User: How can an antibody grip a surface where charged side chains and exposed strand backbone lie among small nonpolar patches? The target is the transcriptional antiterminator Rof from Paraglaciecola.

Target sequence: MKCAEQDYIEIACLYKMPIILTLRHGDNVKGVAKDTVYDKHKRECIVLESSTGELSVALTLIQSMQAQEANPHFSLIHFSQ

Starting Fv: VH: EVQLVQSGAEVKKPGSSVKVSCKASGYTFTNHILHWVRQAPGQGLEWIGEIDPKDGTTNYNQKFKDRATLTVDKSTSTAYMELSSLRSEDTAVYYCARFQLDSETYILKMIWGQGTLVTVSS VL: DIQMTQSPSSVSASVGDRVTITCKASQGIDGDLAWYQQKPGKSPKLLIYALISLQSGVPSRFSDSGSGTDFTLTISSLQPEDFATYFCQQFYKNTGTFGGGTKVEIK

In silico complex, binder last:
């Protein structure tokens, strides 16, 4: 993940943005961006608040991030692998 | 309900080819990567490769790259795995599979086809 | 290709024992590793995919750990239904190789 791409992850968390993540295998995850953490495998993850509770997703699994609401920062970010 | 239904068992001679089908239903076929995996009797799992049905992009295990061909037919929501130059050690159950993330619980699981036994005997 | 070396190849254990299974990758895989359980005559069942922290349909006695090249699956207190063969699989950069498997047998 490039530095500019990671900046958008940080922005989404800073502003508590509602987002949709598209994962590499094709499924979507929906939630409000909360923070970034390191998991027990020392991978950086985004933490989302979803309808069923808190979820952590490793950044390397994310294909794209879409903002659910209009904002001045981004609409859709595709992450390089 | 996501389902992957595979073609039936085959008996093949060494040197021939086999083409196994995997018909998908219950989801948008072009949105999910399909994996192909085999398991010889009493042996471990071997990843053959994966295909993105959206554009046909494939990634193969190097062991199989010269003999395996993964394709899709979008109009029938069917994936195919063809293995050429068959040998007796290719005798195995062949599976197609995909990840499924439950949209309500976010429990991740793997959906497997029922498996296709390919027997290669002289 | 990334080789996955899984050990031990088999383990003999009793109900209540702690069982640890290891997978070593031939290079770093960024933690992109899954664990599967397989019983005879059945397709493998996904137990844990390390890149998503999920509310699990898997019993809490199963856990995984590791980073870089070295990964472990731990069964903290073995139950009768846990006698099976276990596999790791890595998914680093659109690859998907499996470890050789570990058969957990009743002692």
């Amino acid at each position: 993940m490039k530095c500019a791409e990671q900046d958008y992850i940080e922005i989404a968390c800073l502003y508590k943005m509602p987002i949709i993540l598209t994962l590499r295998h094709g499924d979507n995850v929906k939630g409000v961006a909360k923070d970034t953490v390191y998991d027990k495998h020392k991978r950086e993850c985004i933490v989302l608040e979803s309808s069923t509770g808190e979820l952590s997703v490793a950044l390397t699994l994310i294909q794209s991030m879409q903002a659910q609401e209009a904002n001045p920062h981004f609409s859709l970010i595709h992450f390089s692998q | 309900e996501v389902q992957l239904v595979q073609s039936g068992a085959e008996v093949k001679k060494p040197g021939s080819s086999v083409k196994v089908s995997c018909k998908a239903s219950g989801y948008t076929f072009t949105n999910h990567i399909l994996h192909w995996v085999r398991q010889a009797p009493g042996q471990g799992l071997e990843w053959i490769g994966e295909i993105d049905p959206k554009d046909g992009t494939t990634n193969y295990n190097q062991k199989f790259k010269d003999r395996a061909t993964l394709t899709v037919d979008k109009s029938t929501s069917t994936a195919y795995m063809e293995l050429s130059s068959l040998r007796s050690e290719d005798t195995a159950v062949y599976y197609c599979a995909r990840f499924q993330l439950d949209s309500e619980t976010y429990i991740l699981k793997m959906i497997w086809g029922q498996g296709t036994l390919v027997t290669v005997s002289s | 290709d990334i080789q996955m070396t899984q050990s031990p190849s088999s383990v003999s254990a009793s109900v209540g024992d702690r069982v640890t299974i290891t997978c070593k990758a031939s290079q770093g895989i960024d933690g992109d590793l899954a664990w599967y359980q397989q019983k005879p005559g059945k397709s493998p069942k996904l137990l844990i995919y390390a890149l998503i922290s999920l509310q699990s349909g898997v019993p809490s006695r199963f856990s995984d750990s590791g980073s870089g090249t070295d990964f472990t699956l731990t069964i903290s207190s073995l139950q009768p239904e846990d006698f099976a063969t276990y596999f790791c699989q890595q998914f680093y950069k659109n690859t998907g190789t499996f470890g050789g498997g570990t058969k957990v047998e009743i002692k």

Model: It has to pair the polar groups it buries while covering the nonpolar ones. In the starting model, VH Arg98 forms a salt bridge with target Asp27, and VL Asp32 with target Arg24. VL CDR-L2 pairs its backbone with target Ser56 and Ala58, while VH CDR-H3 covers target Val29 and Leu55. Numbering is sequential along each chain. All structures and outcomes here are computed, and none has been checked by experiment.

User: What happens with VH H32V, VL D32Y and VL L51V?

Model: This mutant is predicted to be severely damaging. Originally, VH His32 rests against target Gly26 and Asp27, VL Asp32 pairs with target Arg24, and VL Leu51 covers target Ala58 and Leu61. No reliable complex emerges afterward, so the cause is unclear. The start remains the working design.

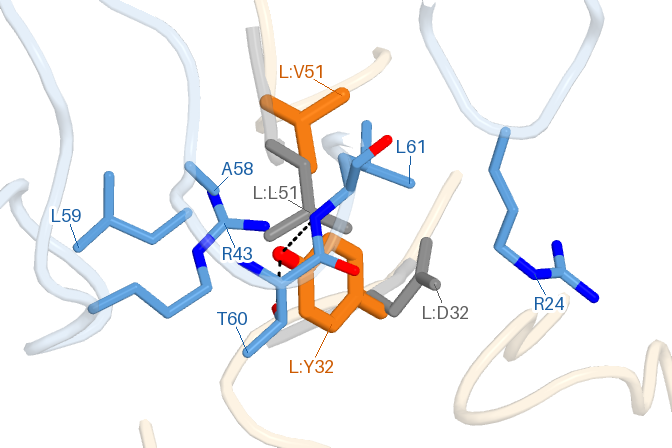
VL L51V and D32Y near target Arg24, Ala58 and Leu61, with old side chains gray, new ones orange and target residues blue. These views use one predicted model apiece and draw its polar contacts as dashes; the text follows the consensus of the predictions, so the two can differ.

User: And VH Y106F with VL L54I?

Model: The pair is predicted to be advantageous and enters the working design. Without the hydroxyl, VH Phe106 gives up a hydrogen bond to the backbone of target Lys30, but keeps target Val29, Ser50 and Leu55 and adds Gly53 and Glu54. VL position 54 only grazes the target before and after. A better-seated ring may explain the gain, though neither mutation is isolated.

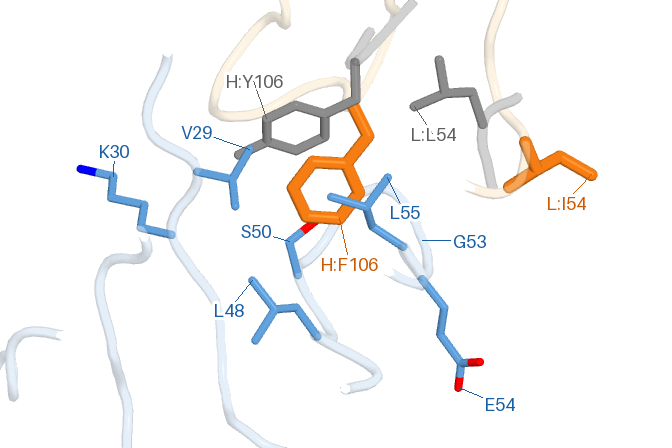
VH Y106F and VL L54I with target Val29, Lys30, Ser50 and Leu55.

User: What about VH H35S, R98K and S103W?

Model: They are predicted to be very harmful. In CDR-H3, VH Trp103 lies against target Val29 and Lys30, which serine only brushed, but VH Lys98 loses the salt bridge to target Asp27. Lysine keeps the charge, yet may lack the reach and geometry of arginine. VH position 35 has no lasting target contact either way.

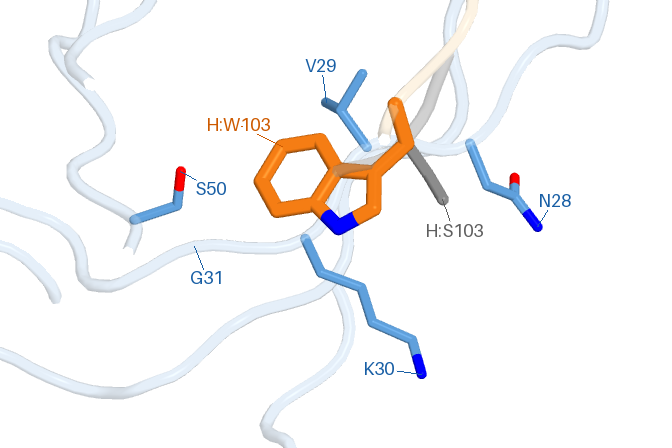
VH S103W beside target Asn28, Val29 and Lys30.

User: How do VH H32N and VL D30T fare?

Model: The prediction is that they are damaging. VH Asn32 trades the ring's packing for hydrogen bonds to target Asp27 and the His25 backbone. VL Thr30 turns a faint contact with target Arg43 into a backbone hydrogen bond. However, the bridge from VL Asp32 to target Arg24 disappears, along with some packing, which may outweigh the new bonds.

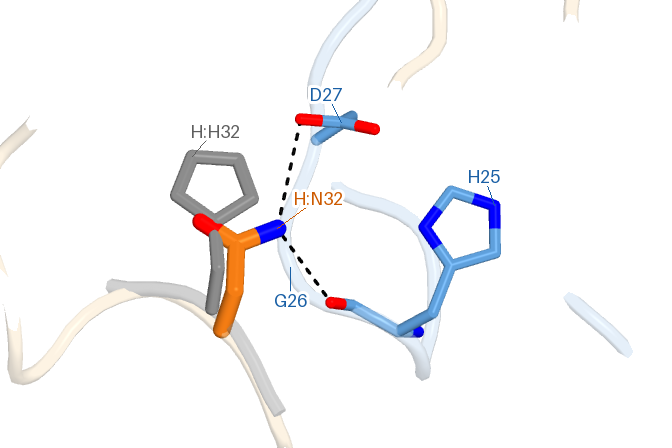
VH H32N beside target His25, Gly26 and Asp27.

User: What follows from VH F106Y with VL D32R?

Model: A strongly harmful effect is predicted, with no dependable binding arrangement. VH Tyr106 is already accommodated in the starting design, so suspicion falls on VL Arg32, which puts a positive charge where aspartate paired with target Arg24.

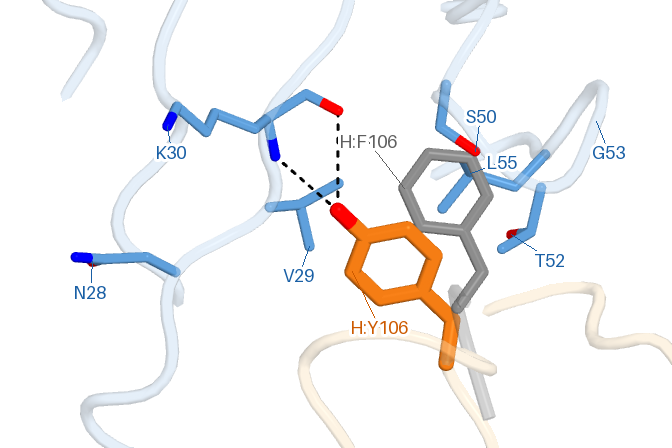
VH F106Y among target Val29, Lys30, Ser50 and Leu55.

User: And VH H32Y with VH Q100D?

Model: This combination is predicted to be harmful. VH Tyr32 keeps the packing against target Gly26 and Asp27 and adds a hydrogen bond to the latter. But VH Asp100 brings a negative charge near that same aspartate, which neutral glutamine merely skimmed. Repulsion is a plausible cost.

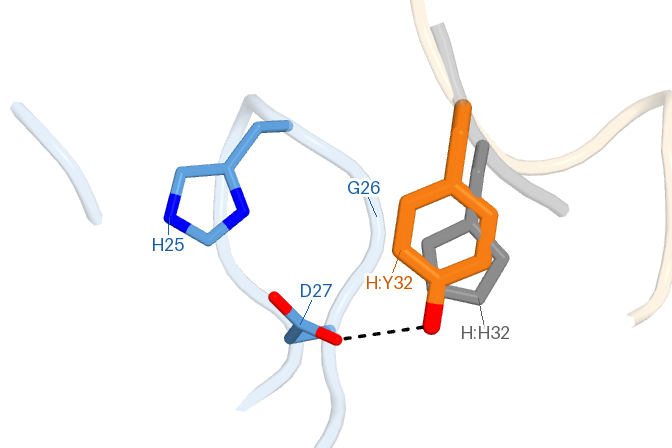
VH H32Y next to target His25, Gly26 and Asp27.

User: What do VH F106K and VL D30L do?

Model: They are predicted to be highly damaging, and the complex cannot be placed with confidence. VL Asp30 had little contact with target Arg43, whereas VH Phe106 covered the patch around target Val29 and Leu55. A charged lysine probably suits that patch poorly.

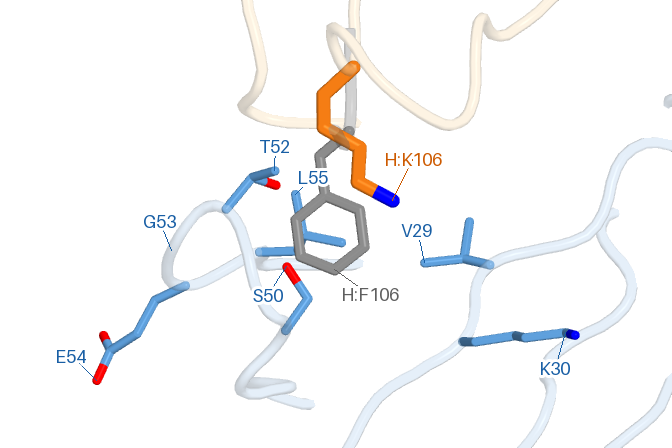
VH F106K with target Val29, Ser50, Glu54 and Leu55.

User: How about VH S103V, T105N and F106I?

Model: These CDR-H3 mutations are predicted to be damaging. VH Ile106 contacts target Thr52 and Gly53 but leaves Val29, Ser50, Glu54 and Leu55. VH Val103 stays marginal, and VH Asn105 loses a light touch on target Thr52. Poorer coverage of target Leu55, which VL Ile52 also releases, may contribute.

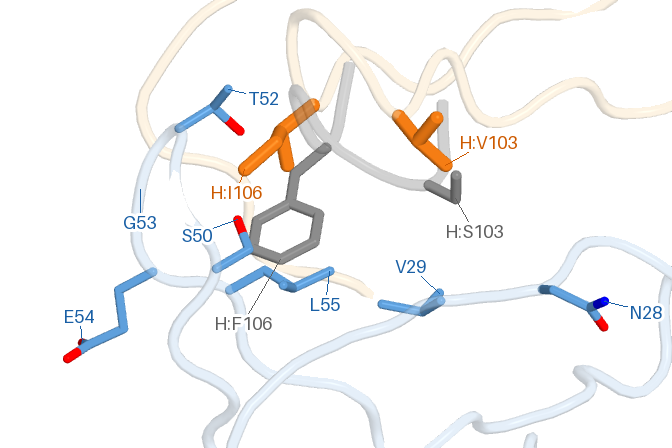
VH F106I and S103V near target Val29, Thr52, Gly53 and Leu55.

User: What about VH L101Y with VL D32Q and A50K?

Model: The mutant is predicted to be severely harmful. VH Leu101 had fitted against target Asp27 and Val29, VL Asp32 paired with target Arg24, and VL Ala50 grazed target Asp39 and His41. Added bulk or the lost charge could be responsible, but there is no trustworthy pose to show which.

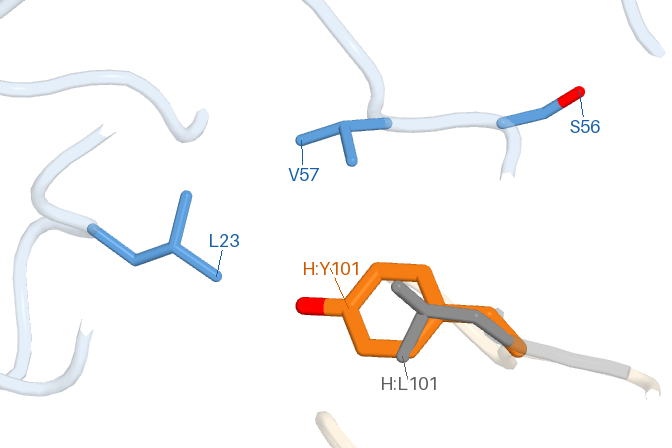
VH L101Y near target Leu23, Ser56 and Val57, with the old binder laid onto the new pose.

User: And VH F99A with VL Y49L and L51I?

Model: Together they are predicted to be very damaging. Framework residue VL Tyr49 hydrogen-bonds to target His25 and lies against it and Leu61; leucine does neither. VL Ile51 keeps target Leu61 but loses its packing and backbone pairing with Ala58. VH Ala99 still meets target His25, while the VH Arg98 salt bridge breaks.

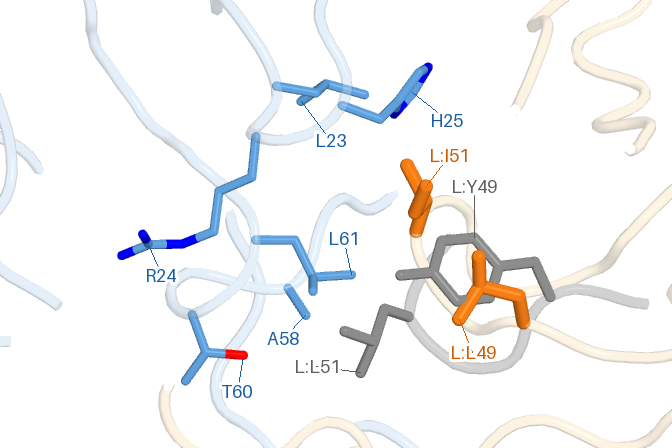
VL L51I and Y49L with target His25, Ala58 and Leu61.

User: What comes of VH R98K with VL Y49N?

Model: That pairing is predicted to be harmful. VH Lys98 lets go of target Asp27, and VL Asn49 of target His25 and Leu61. The antibody shifts and gains VL contacts with target His41 and Arg43, apparently too little to compensate. The working design still carries only VH Y106F and VL L54I.

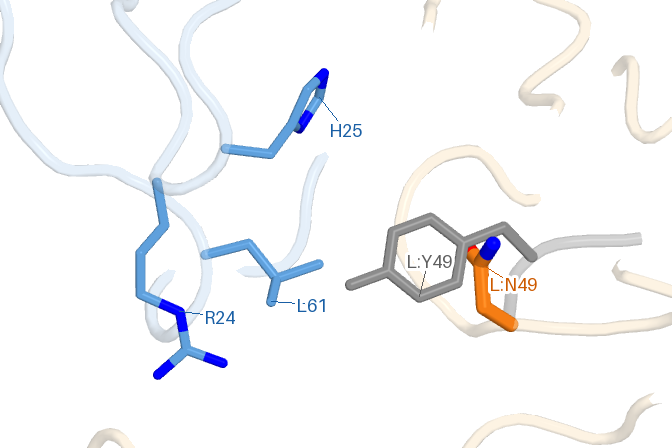
VL Y49N beside target Arg24, His25 and Leu61.

User: How do VH D52K, VH Q100S and VL L51M fare?

Model: They are predicted to be helpful, and all join the working design. VL Met51 preserves leucine's backbone pairing and packing while also reaching target Thr60, perhaps because its unbranched chain is longer and more flexible. VL Gly31 gains a backbone hydrogen bond to target Arg43. VH position 52 still has no stable contact and VH position 100 only brushes target Asp27, though either could contribute.

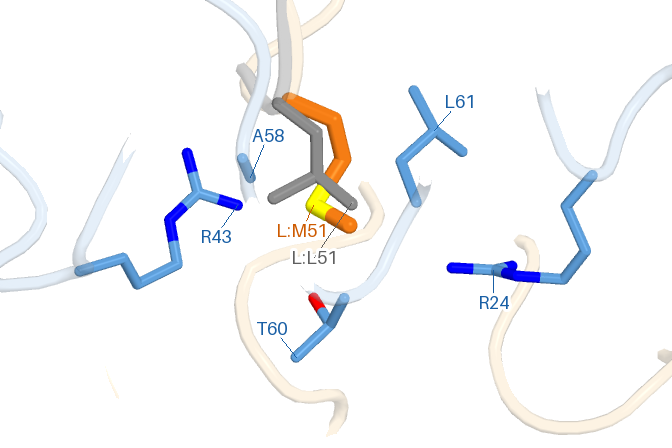
VL L51M near target Ala58, Thr60 and Leu61.

User: What about VH E104D and F106L?

Model: This mutant is predicted to be advantageous and becomes the working design. VH Leu106 keeps target Gly53 and Leu55, exchanging Ser50 and Glu54 for Thr52. The shorter VH Asp104 retains a backbone hydrogen bond to target Thr52 but loses one to Ser50 and a salt bridge with Lys30. Elsewhere, VL Met51 reaches target Arg43. These mixed changes do not clearly explain the gain.

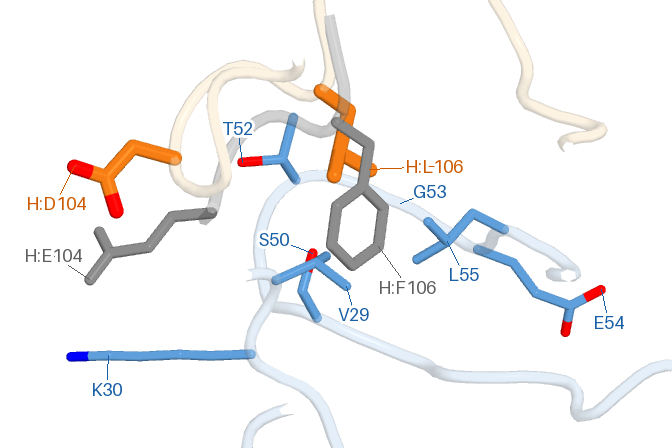
VH F106L and E104D with target Lys30, Thr52, Gly53 and Leu55.

User: And VH H32Y with VL M51Q?

Model: The effect is predicted to be strongly damaging. VH Tyr32 adds contact with target His25 and a hydrogen bond to Asp27, while polar VL Gln51 keeps the backbone pairing but loses target Thr60. New contacts form around target Arg24, yet the VH Arg98 bridge and some CDR-H3 contacts vanish, which may matter more.

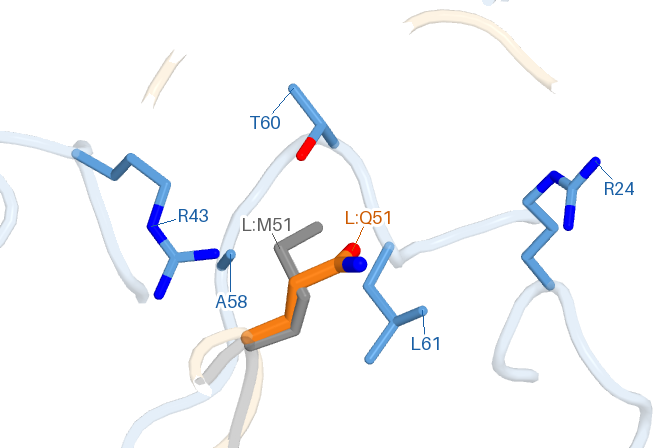
VL M51Q among target Arg43, Ala58, Thr60 and Leu61.

User: What do VH L101I and L106F do?

Model: They are predicted to be very harmful. VH Ile101 gains target Leu55 but loses its backbone hydrogen bond to Asp27, and VH Phe106 covers more of the target than leucine does. The contacts do not account for so large a drop. Since phenylalanine served in earlier working designs, isoleucine's branching near the backbone is one suspect.

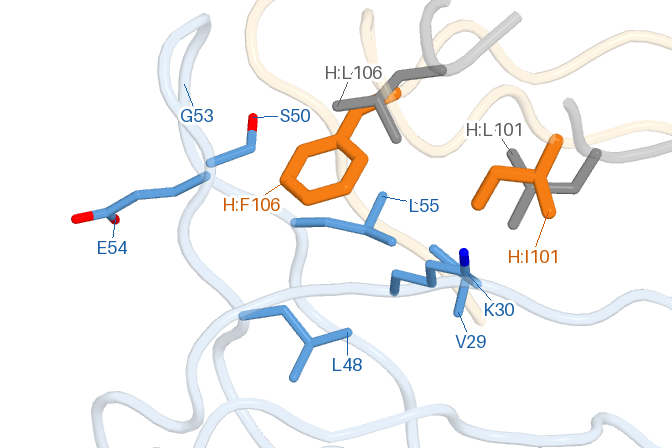
VH L106F and L101I near target Val29, Ser50 and Leu55.

User: How about VL Y49T and M51A?

Model: Severely damaging is the prediction, and no credible complex forms. Both side chains shrink, presumably abandoning the tyrosine's hold on target His25 and Leu61 and the methionine's packing on target Arg43, Ala58, Thr60 and Leu61.

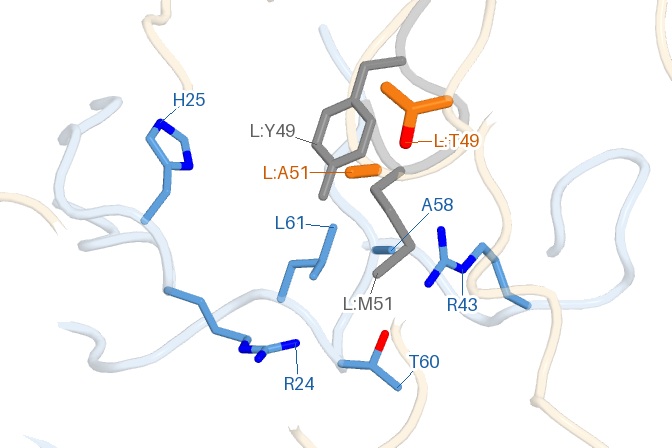
VL M51A and Y49T with target His25, Ala58, Thr60 and Leu61.

User: Which design comes out best?

Model: The one carrying VH D52K, Q100S, E104D and Y106L with VL L51M and L54I. Its interface is confidently modelled and predicted to be far better than the starting one.

Final Fv: VH: EVQLVQSGAEVKKPGSSVKVSCKASGYTFTNHILHWVRQAPGQGLEWIGEIKPKDGTTNYNQKFKDRATLTVDKSTSTAYMELSSLRSEDTAVYYCARFSLDSDTLILKMIWGQGTLVTVSS VL: DIQMTQSPSSVSASVGDRVTITCKASQGIDGDLAWYQQKPGKSPKLLIYAMISIQSGVPSRFSDSGSGTDFTLTISSLQPEDFATYFCQQFYKNTGTFGGGTKVEIK

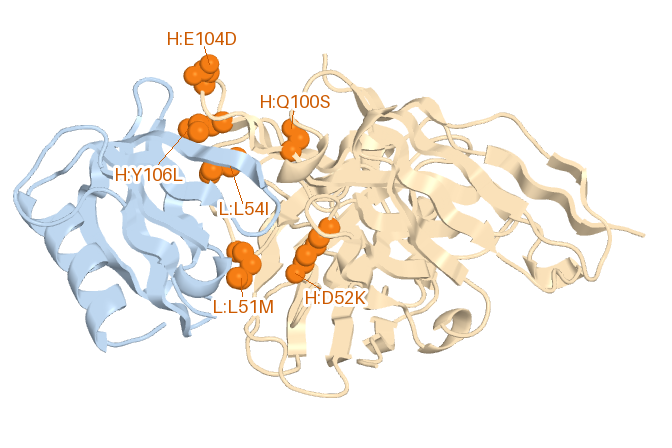
The whole final complex, with the target pale blue, the binder pale orange and side chains that differ from the start as orange spheres.

User: So what does this target want from a binder?

Model: The predictions favor keeping VH Arg98 opposite target Asp27, VL Asp32 opposite target Arg24, and VL Tyr49 across target His25 and Leu61. They favor a flexible nonpolar side chain such as methionine at VL 51, with CDR-L2 backbone pairing intact, along with histidine at VH 32, leucine at VH 101, and leucine or phenylalanine at VH 106 to cover target Leu55.

Because the mutations come in groups, each preference is an inference. The predictions disfavor mutants that put like charges near target Arg24 or Asp27, lysine at VH 106, smaller residues at VL 49, or beta-branched residues at VL 51, VH 101 or VH 106. Extra hydrogen bonds do not appear to repay losing the salt bridge to target Arg24 or Asp27.